# Designing a minibinder against a carboxypeptidase regulatory-like domain-containing protein

The binder covers a surface with two parts: a set of strands mixing nonpolar side chains with serines and a glutamate, and a largely hydrophobic helix near the N-terminus. Both belong to the target, a carboxypeptidase regulatory-like domain-containing protein from Pseudomonadota. All structures and outcomes here are computed predictions, plausible but untested by experiment.

Target sequence: MQNRFISKFSIRLYLTLYLLVHAASSSAHGGGATLDAAGVSRTFTAVVLVSCFDDDNGPAENLIARVRDNSPPVPGLLVNLQLFKGNKAISITDTVSGDADYSPYVTLHGGPGVYYMIITKTDAGARSVDAEWHCQTVDNIHTGTEISISQFN

Starting binder, 74 residues: DNVLREVAEGLGIKDFEVLSENAIVVKADTPEEAMELRRKVKKELRKRGYEPIAQIMIPEDGKENALILVRKRQ

In silico complex, binder last:
Amino acid sequence: MQNRFISKFSIRLYLTLYLLVHAASSSAHGGGATLDAAGVSRTFTAVVLVSCFDDDNGPAENLIARVRDNSPPVPGLLVNLQLFKGNKAISITDTVSGDADYSPYVTLHGGPGVYYMIITKTDAGARSVDAEWHCQTVDNIHTGTEISISQFN
Amino acid sequence: DNVLREVAEGLGIKDFEVLSENAIVVKADTPEEAMELRRKVKKELRKRGYEPIAQIMIPEDGKENALILVRKRQ
């Protein structure tokens, strides 16, 4: 077994992501995290891979998601969510800050496989954010949904 | 004996690496395959009293490396 490749690169990235994920909560369908905790990054980007598959409830047809900004409002500082798969994307910006409301759902009809869910901001500043997501069949019945964090910096 | 290795081997997974007693990477050519294999590992680990705490995808050396960190349930 070849440990050298994983140990050299993966340990550094593993430790970085492990520390960042410990500040977050998640489930198969939703979770929360603090974006840009130090408050200094205009380019802070969360990239979450969402695998949509048939978990015996039927073939996956679409991914639905929405986002909520739980932080106090700051003018010009908004949270965005995009879904991307293949050559198509759909996005929403949450224009209402605080605990009041989620954005509307967005739906990307990308079939089974892995979608990118990308969460960004319009300026530097820490934001406490919740997101919800579900993979669904063509009849909008929940089916296999699993995430993997690919970027959080 | 390492539970993570036992689970991966028992599932017939050929391309994996145990990073610690609480972390394992499964490797595949596509994200879909890597995440599917890790999902099987996660299911077996839950049966053995482990709770996943992080799921991370690392593209490296032409492979998709699906990492899972676990914690033993108290």

At the start, the binder's second helix lies against target residues that include S51, F53, V114 and E146. Its third strand pairs with the target strand around I149 through backbone hydrogen bonds, while several nonpolar binder side chains meet the target helix. Each round makes replacements in the running best, initially this design.

## Round 1: K42R and L69N

With K42R and L69N, the binder is predicted to bind much more weakly. Binder K42, in the second helix, forms a salt bridge with target E146, and L69, in the fourth strand, rests against target Y14 and Y18. The variant cannot be placed reliably, so its contacts are unknown. Arginine keeps the charge, which makes the loss of a nonpolar leucine a plausible cause, though neither change is tested alone.

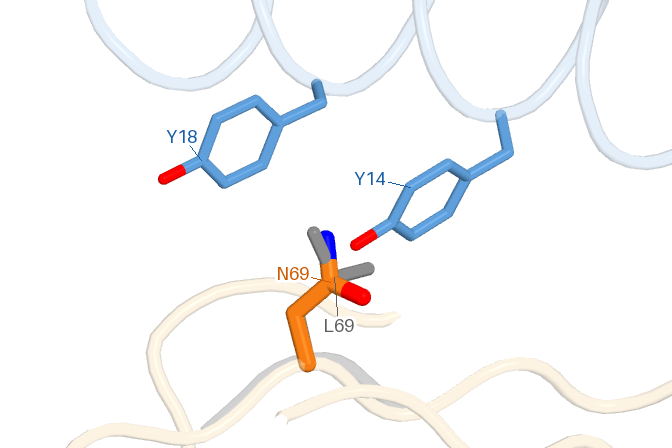
L69N near target Y14 and Y18, with the variant laid onto the earlier pose, the old side chain in gray, the new one in orange and target residues in blue. In every panel, a dashed line is a polar contact in that particular model; the discussion ignores those that don't recur across predictions.

## Round 2: M35F and D61E

M35F with D61E is predicted to impair binding. In the second helix, M35 touches target S51, I147 and S148, and phenylalanine adds L49, V114 and E146. Binder loop position 61 makes no lasting contact in either form. The binder shifts, and its E32 and Q55 lose hydrogen bonds to the target backbone, which may outweigh the ring's wider reach. The starting design remains the running best.

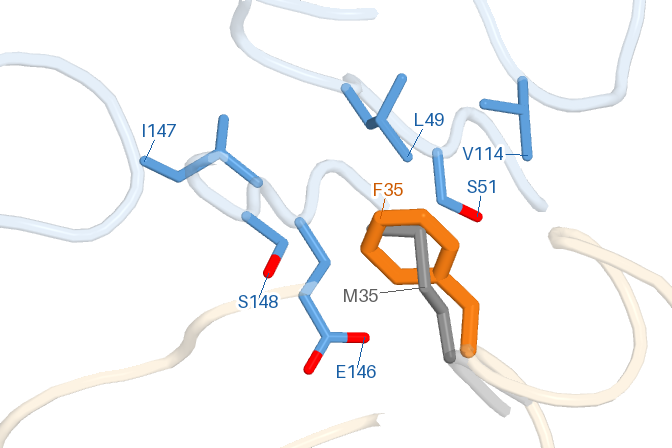
M35F among target L49, S51, V114, E146, I147 and S148.

## Round 3: M35F and I58L

M35F with I58L is predicted to improve binding. F35 covers the same patch as in round 2. In the third strand, I58 touches target F9, whereas leucine, in a shifted pose, meets target V47, Y116, S150 and Q151. Binder I56 gains contacts too, although K42 loses its salt bridge. Since F35 appears in both rounds, its partner replacement evidently matters, and leucine may seat the strand better. Both replacements are carried forward.

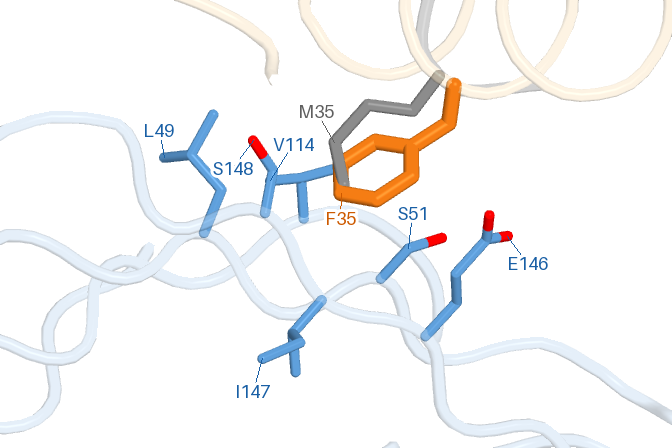
M35F beside target L49, S51, V114 and E146 to S148.

## Round 4: P31V and A54L

The modelled interaction gets much weaker with P31V and A54L. In the second helix, valine touches target V114 just as proline does, while third-strand position 54 has no stable contact before or after. The binder moves, however, and its I56 and L58 lose their hold on target S150. Removing proline's backbone constraint may alter how the binder sits. Neither replacement is kept.

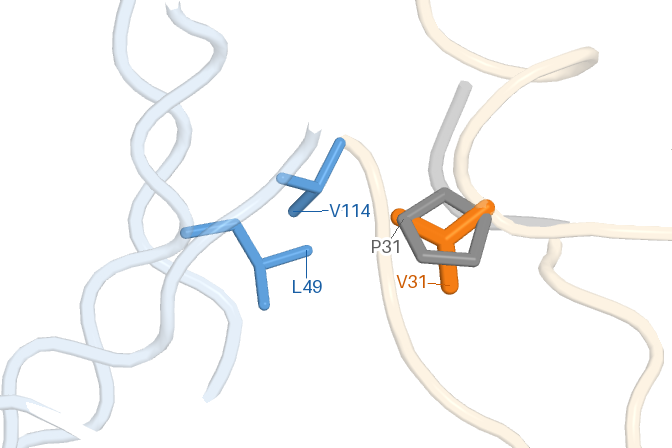
P31V near target L49 and V114.

## Round 5: A54L and E64W

The modelled interaction gets stronger with A54L and E64W. Neither original residue holds a contact, but L54 now lies against target Y18, and fourth-strand W64 grazes target L49 and Y116. The adjusted pose also restores the salt bridge from binder K42 to target E146. Added nonpolar surface may help, although round 4 shows that L54 does not guarantee a gain. This variant becomes the running best.

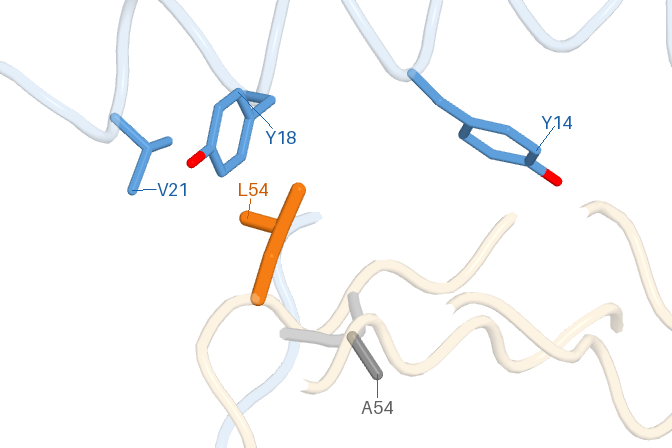
A54L near target Y14, Y18 and V21.

## Round 6: K42Y and Q55H

Predicted binding is greatly reduced by K42Y and Q55H. Tyrosine gives up lysine's salt bridge to target E146 and finds no substitute. In the third strand, histidine preserves the backbone pairing but lacks glutamine's hydrogen bonds to target E146 and the I147 backbone. Losing polar links to the same region from both helix and strand probably explains the result.

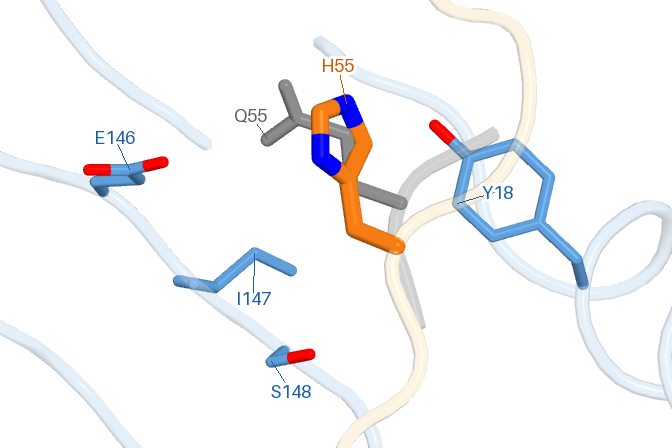
Q55H with target Y18, E146, I147 and S148.

## Round 7: R38D and I53N

R38D and I53N are predicted to impair binding severely. In the second helix, R38 forms a salt bridge with target E146 and a hydrogen bond with S148. Aspartate instead brings a negative charge close to that glutamate, and binder Q55 loses hydrogen bonds as the pose shifts. Third-strand position 53 has no persistent contact either way, so charge repulsion is the more evident candidate.

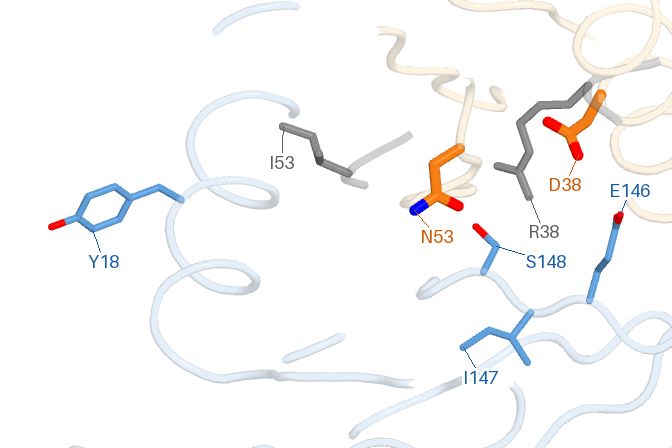
R38D and I53N with target Y18, E146, I147 and S148.

## Round 8: R39M and L58N

A binder carrying R39M and L58N is predicted to bind far more weakly. Second-helix R39 hydrogen-bonds to target S51, lies against F53 and pairs with E146, and methionine keeps only the F53 contact. Binder L58, which now rests on target Y14 and S150, becomes an asparagine that merely brushes S150. Binder F35 also loses part of its patch, so both polar and nonpolar losses probably contribute.

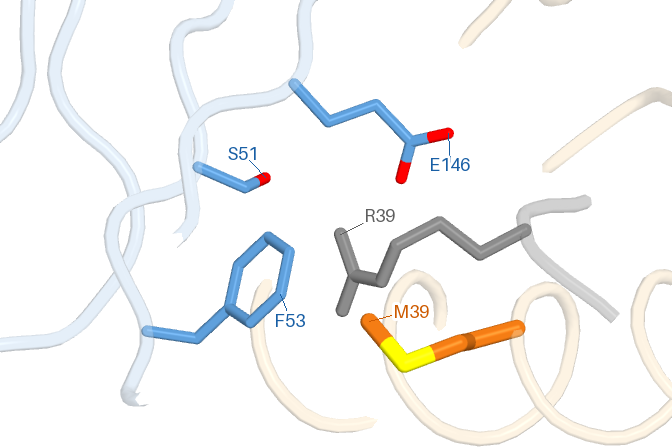
R39M beside target S51, F53 and E146.

## Round 9: F35H and M57T

With F35H and M57T, predicted binding is sharply reduced. Binder F35 and third-strand M57 both press against target L49, and the backbone of M57 pairs with target I149. No dependable pose emerges for the variant. Both new side chains are smaller and more polar, so they may cover this nonpolar spot poorly.

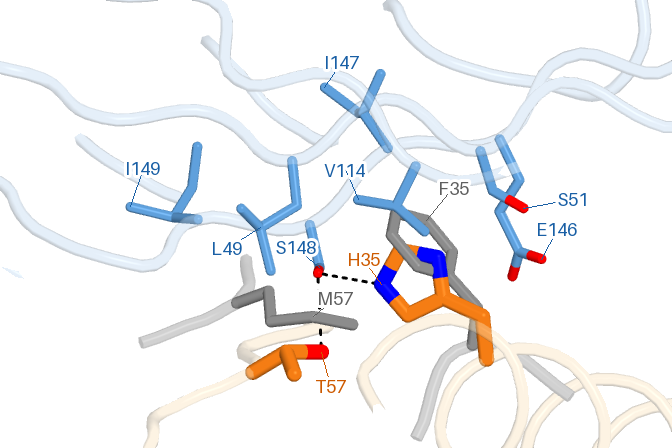
F35H and M57T with target L49, S51, V114 and E146 to I149.

## Round 10: F35L and P59N

F35L and P59N make the modelled interaction much weaker. Leucine only skims the patch that phenylalanine covers, and asparagine loses the faint contact that third-strand P59 makes with target S150. Binder P31 and E32 also lose interactions with target V114. Hydrophobicity alone may be insufficient at position 35, though removing the proline could matter too.

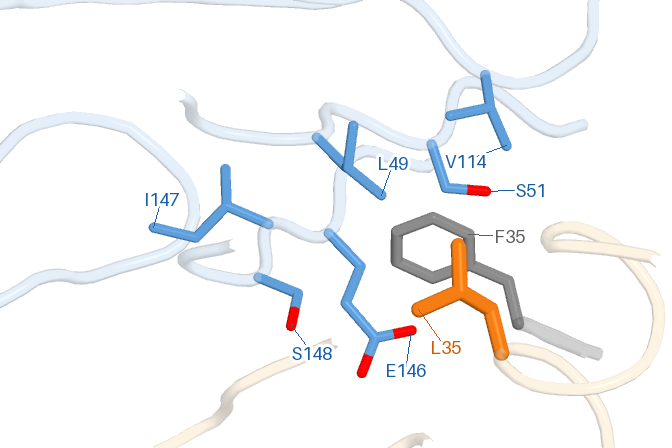
F35L among target L49, S51, V114 and E146 to S148.

## Round 11: E32Y and M57F

E32Y together with M57F is predicted to impair binding greatly. Second-helix E32 touches target G113 and V114 and hydrogen-bonds to the latter's backbone, while binder M57 lies on target L49. The variant's placement is too uncertain to read contacts from. One possibility is that a rigid ring fits less easily than flexible methionine beside the paired strands.

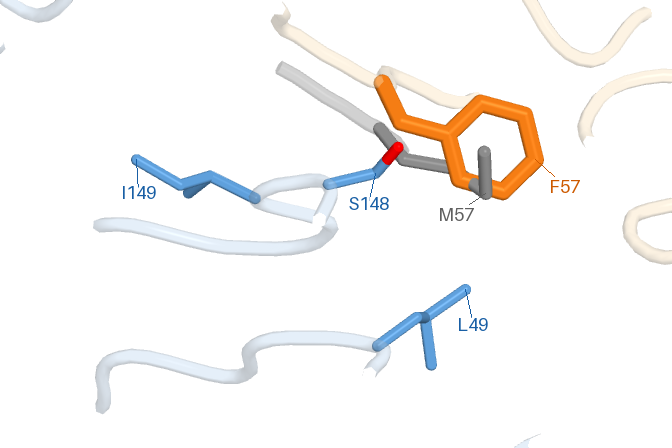
M57F near target L49, S148 and I149.

## Round 12: Q55R and L58I

Predicted binding is much reduced with Q55R and L58I. Like histidine in round 6, arginine keeps the backbone pairing but loses the hydrogen bonds to target E146 and I147, even though its charge might seem to suit the glutamate. Isoleucine loses leucine's contact with target Y14 and scarcely reaches S150. Side-chain geometry appears to matter here, although the two effects cannot be separated.

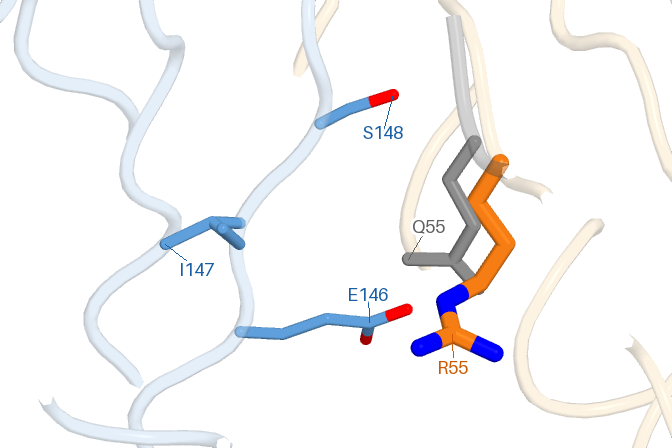
Q55R beside target E146, I147 and S148.

## Round 13: L58M and N65Y

L58M and N65Y leave predicted binding essentially unchanged. Methionine trades target Y14 and S150 for F9, R12, L13 and T16. In the fourth strand, tyrosine reaches target F9 where asparagine has no regular partner. The shifted pose costs binder R38 its salt bridge and moves L54 off target Y18, so gains and losses may cancel. The round 5 design remains the running best.

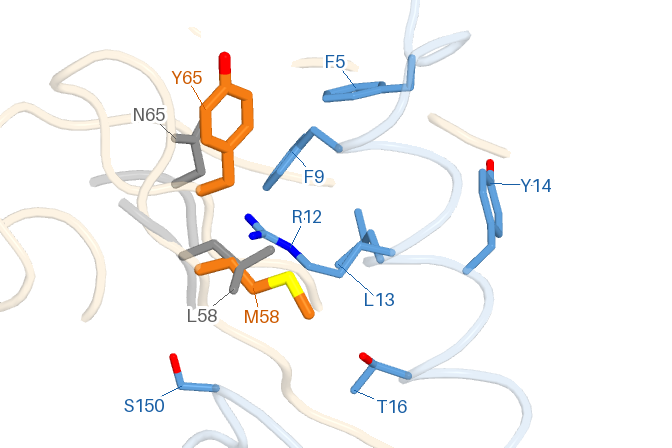
L58M and N65Y with target residues including F9, R12, L13, Y14, T16 and S150.

## Round 14: F35Q and Q55N

The variant with F35Q and Q55N is predicted to bind much more weakly. It lacks the ring that covers target L49 and V114, and it shortens the side chain that reaches target E146 and I147. Without a trustworthy pose, poorer packing and an amide that falls short are only reasonable guesses.

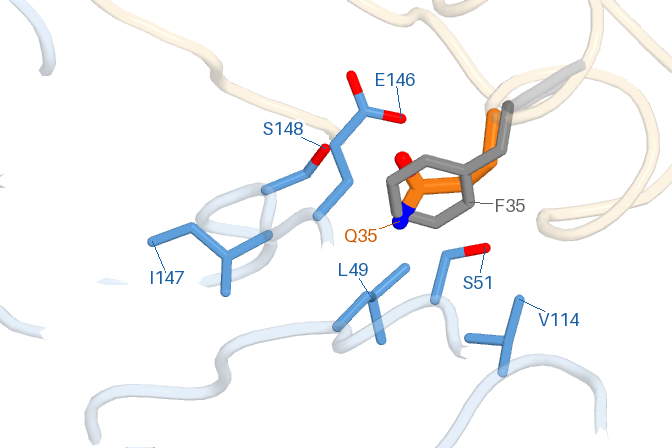
F35Q with target L49, S51, V114 and E146 to S148.

## Round 15: R38P and L54F

The modelled interaction gets far weaker with R38P and L54F. Phenylalanine retains leucine's contact with target Y18, but proline loses arginine's links to target E146 and S148. Binder E32 and Q55 lose hydrogen bonds as well. Proline has no backbone hydrogen to donate within a helix, so it may also distort this part of the binder.

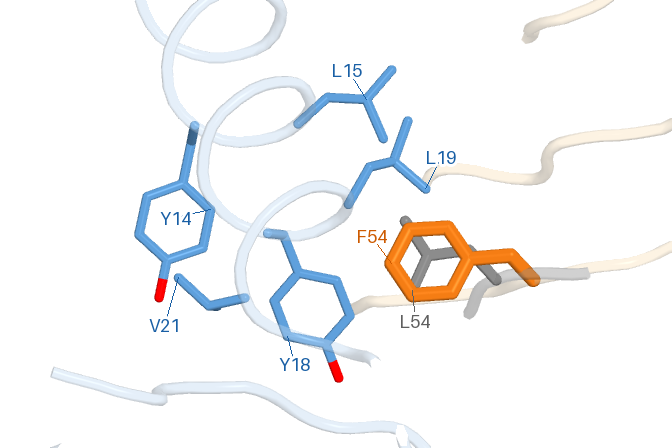
L54F near target Y14, L15, Y18, L19 and V21.

## Round 16: P31G and E60L

P31G and E60L are predicted to impair binding substantially. Binder P31 rests on target V114, and third-strand E60 lightly touches target I6 and S10. The variant has no reliable placement, so contacts cannot explain the drop. Together with round 4, the result suggests that proline's rigidity is useful at position 31.

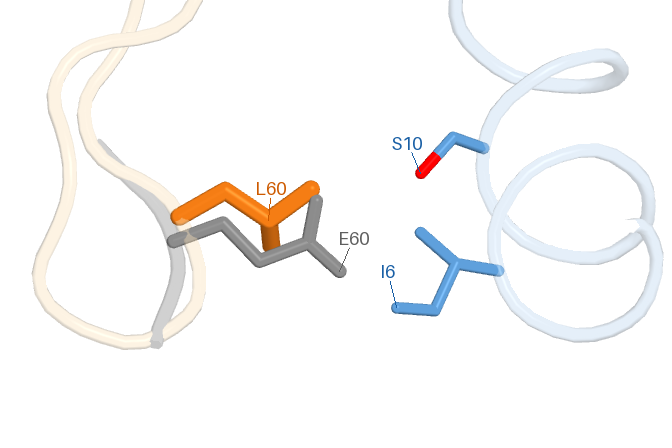
E60L near target I6 and S10, with the variant laid onto the earlier pose.

## Round 17: E32D and R38Q

With E32D and R38Q, the binder is predicted to bind more tightly. The shorter aspartate only grazes target G113 and V114 and loses the backbone hydrogen bond. Glutamine keeps arginine's hydrogen bond to target S148 without the salt bridge. As the pose shifts, binder Q55 and M57 settle against target S148, though other hydrogen bonds disappear. Closer packing may help, but the contacts do not clearly explain the gain. Both replacements join the running best.

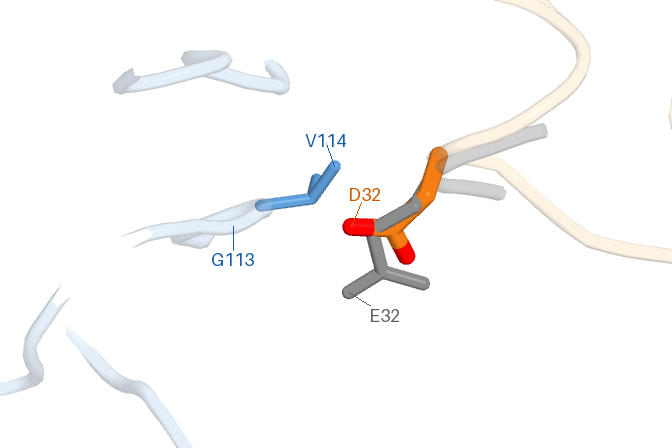
E32D beside target G113 and V114.

## Round 18: R39K and P59A

Predicted binding is greatly reduced with R39K and P59A. Binder R39 engages target S51, F53 and E146, whereas P59 now has no stable contact. The variant's pose is unresolved. Lysine retains the charge but lacks arginine's flat, multiply hydrogen-bonding tip, which may be needed here. A structural role for the proline is also possible.

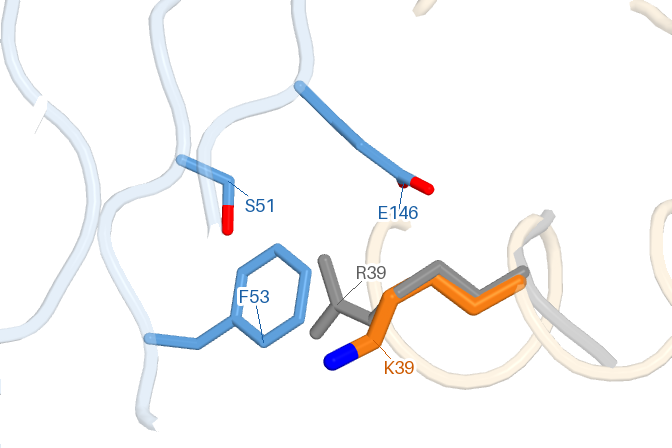
R39K near target S51, F53 and E146, with the variant laid onto the earlier pose.

## Round 19: Q38S and K42H

Q38S and K42H make the modelled interaction much weaker. Binder Q38 hydrogen-bonds to target S148, and K42 pairs with target E146. The new contacts cannot be established, but serine may be too short to reach, and a mostly neutral histidine is likely a poor substitute for lysine. Neither is carried forward.

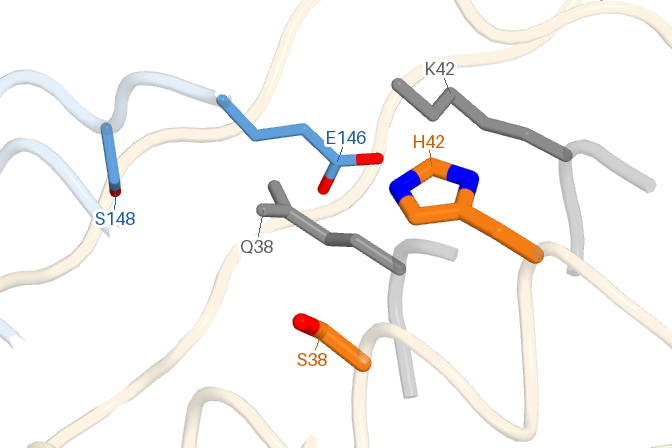
K42H and Q38S with target E146 and S148.

## The overall best design

The round 17 design is the best overall. It carries E32D, M35F, R38Q, A54L, I58L and E64W, has a confidently modelled interface, and is predicted to bind far more tightly than the start.

Final sequence: DNVLREVAEGLGIKDFEVLSENAIVVKADTPDEAFELQRKVKKELRKRGYEPILQIMLPEDGKWNALILVRKRQ

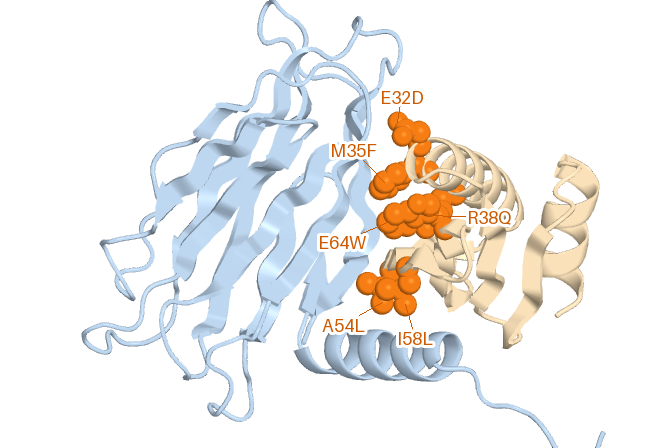
The whole final complex, with the target in pale blue, the binder in pale orange and side chains that differ from the start as orange spheres.

## What this target wants from a binder

Because replacements come in pairs, preferences at single positions are inferences. The predictions favor a binder strand paired with the target backbone at I149. On that strand, glutamine at 55 supplies hydrogen bonds to target I147 and S148, flexible methionine at 57 covers target L49, and nonpolar I56 and L58 meet the target helix. From the next strand, binder W64 adds packing against target L49.

Along the binder's second helix, they favor proline at 31 against target V114 and a broad nonpolar ring at 35 over target L49, S51 and their neighbors. Arginine at 39 and lysine at 42 complement the charge of target E146. Position 38 need not be charged, since glutamine can supply the hydrogen bond to target S148.

The predictions argue against aspartate, proline or serine at binder position 38, smaller or more polar substitutes for F35, and polar substitutes for L58 or L69. Even conservative changes to R39, K42 or Q55 appear only in variants with much weaker predicted binding, so matching charge or polarity without matching reach and shape is best avoided.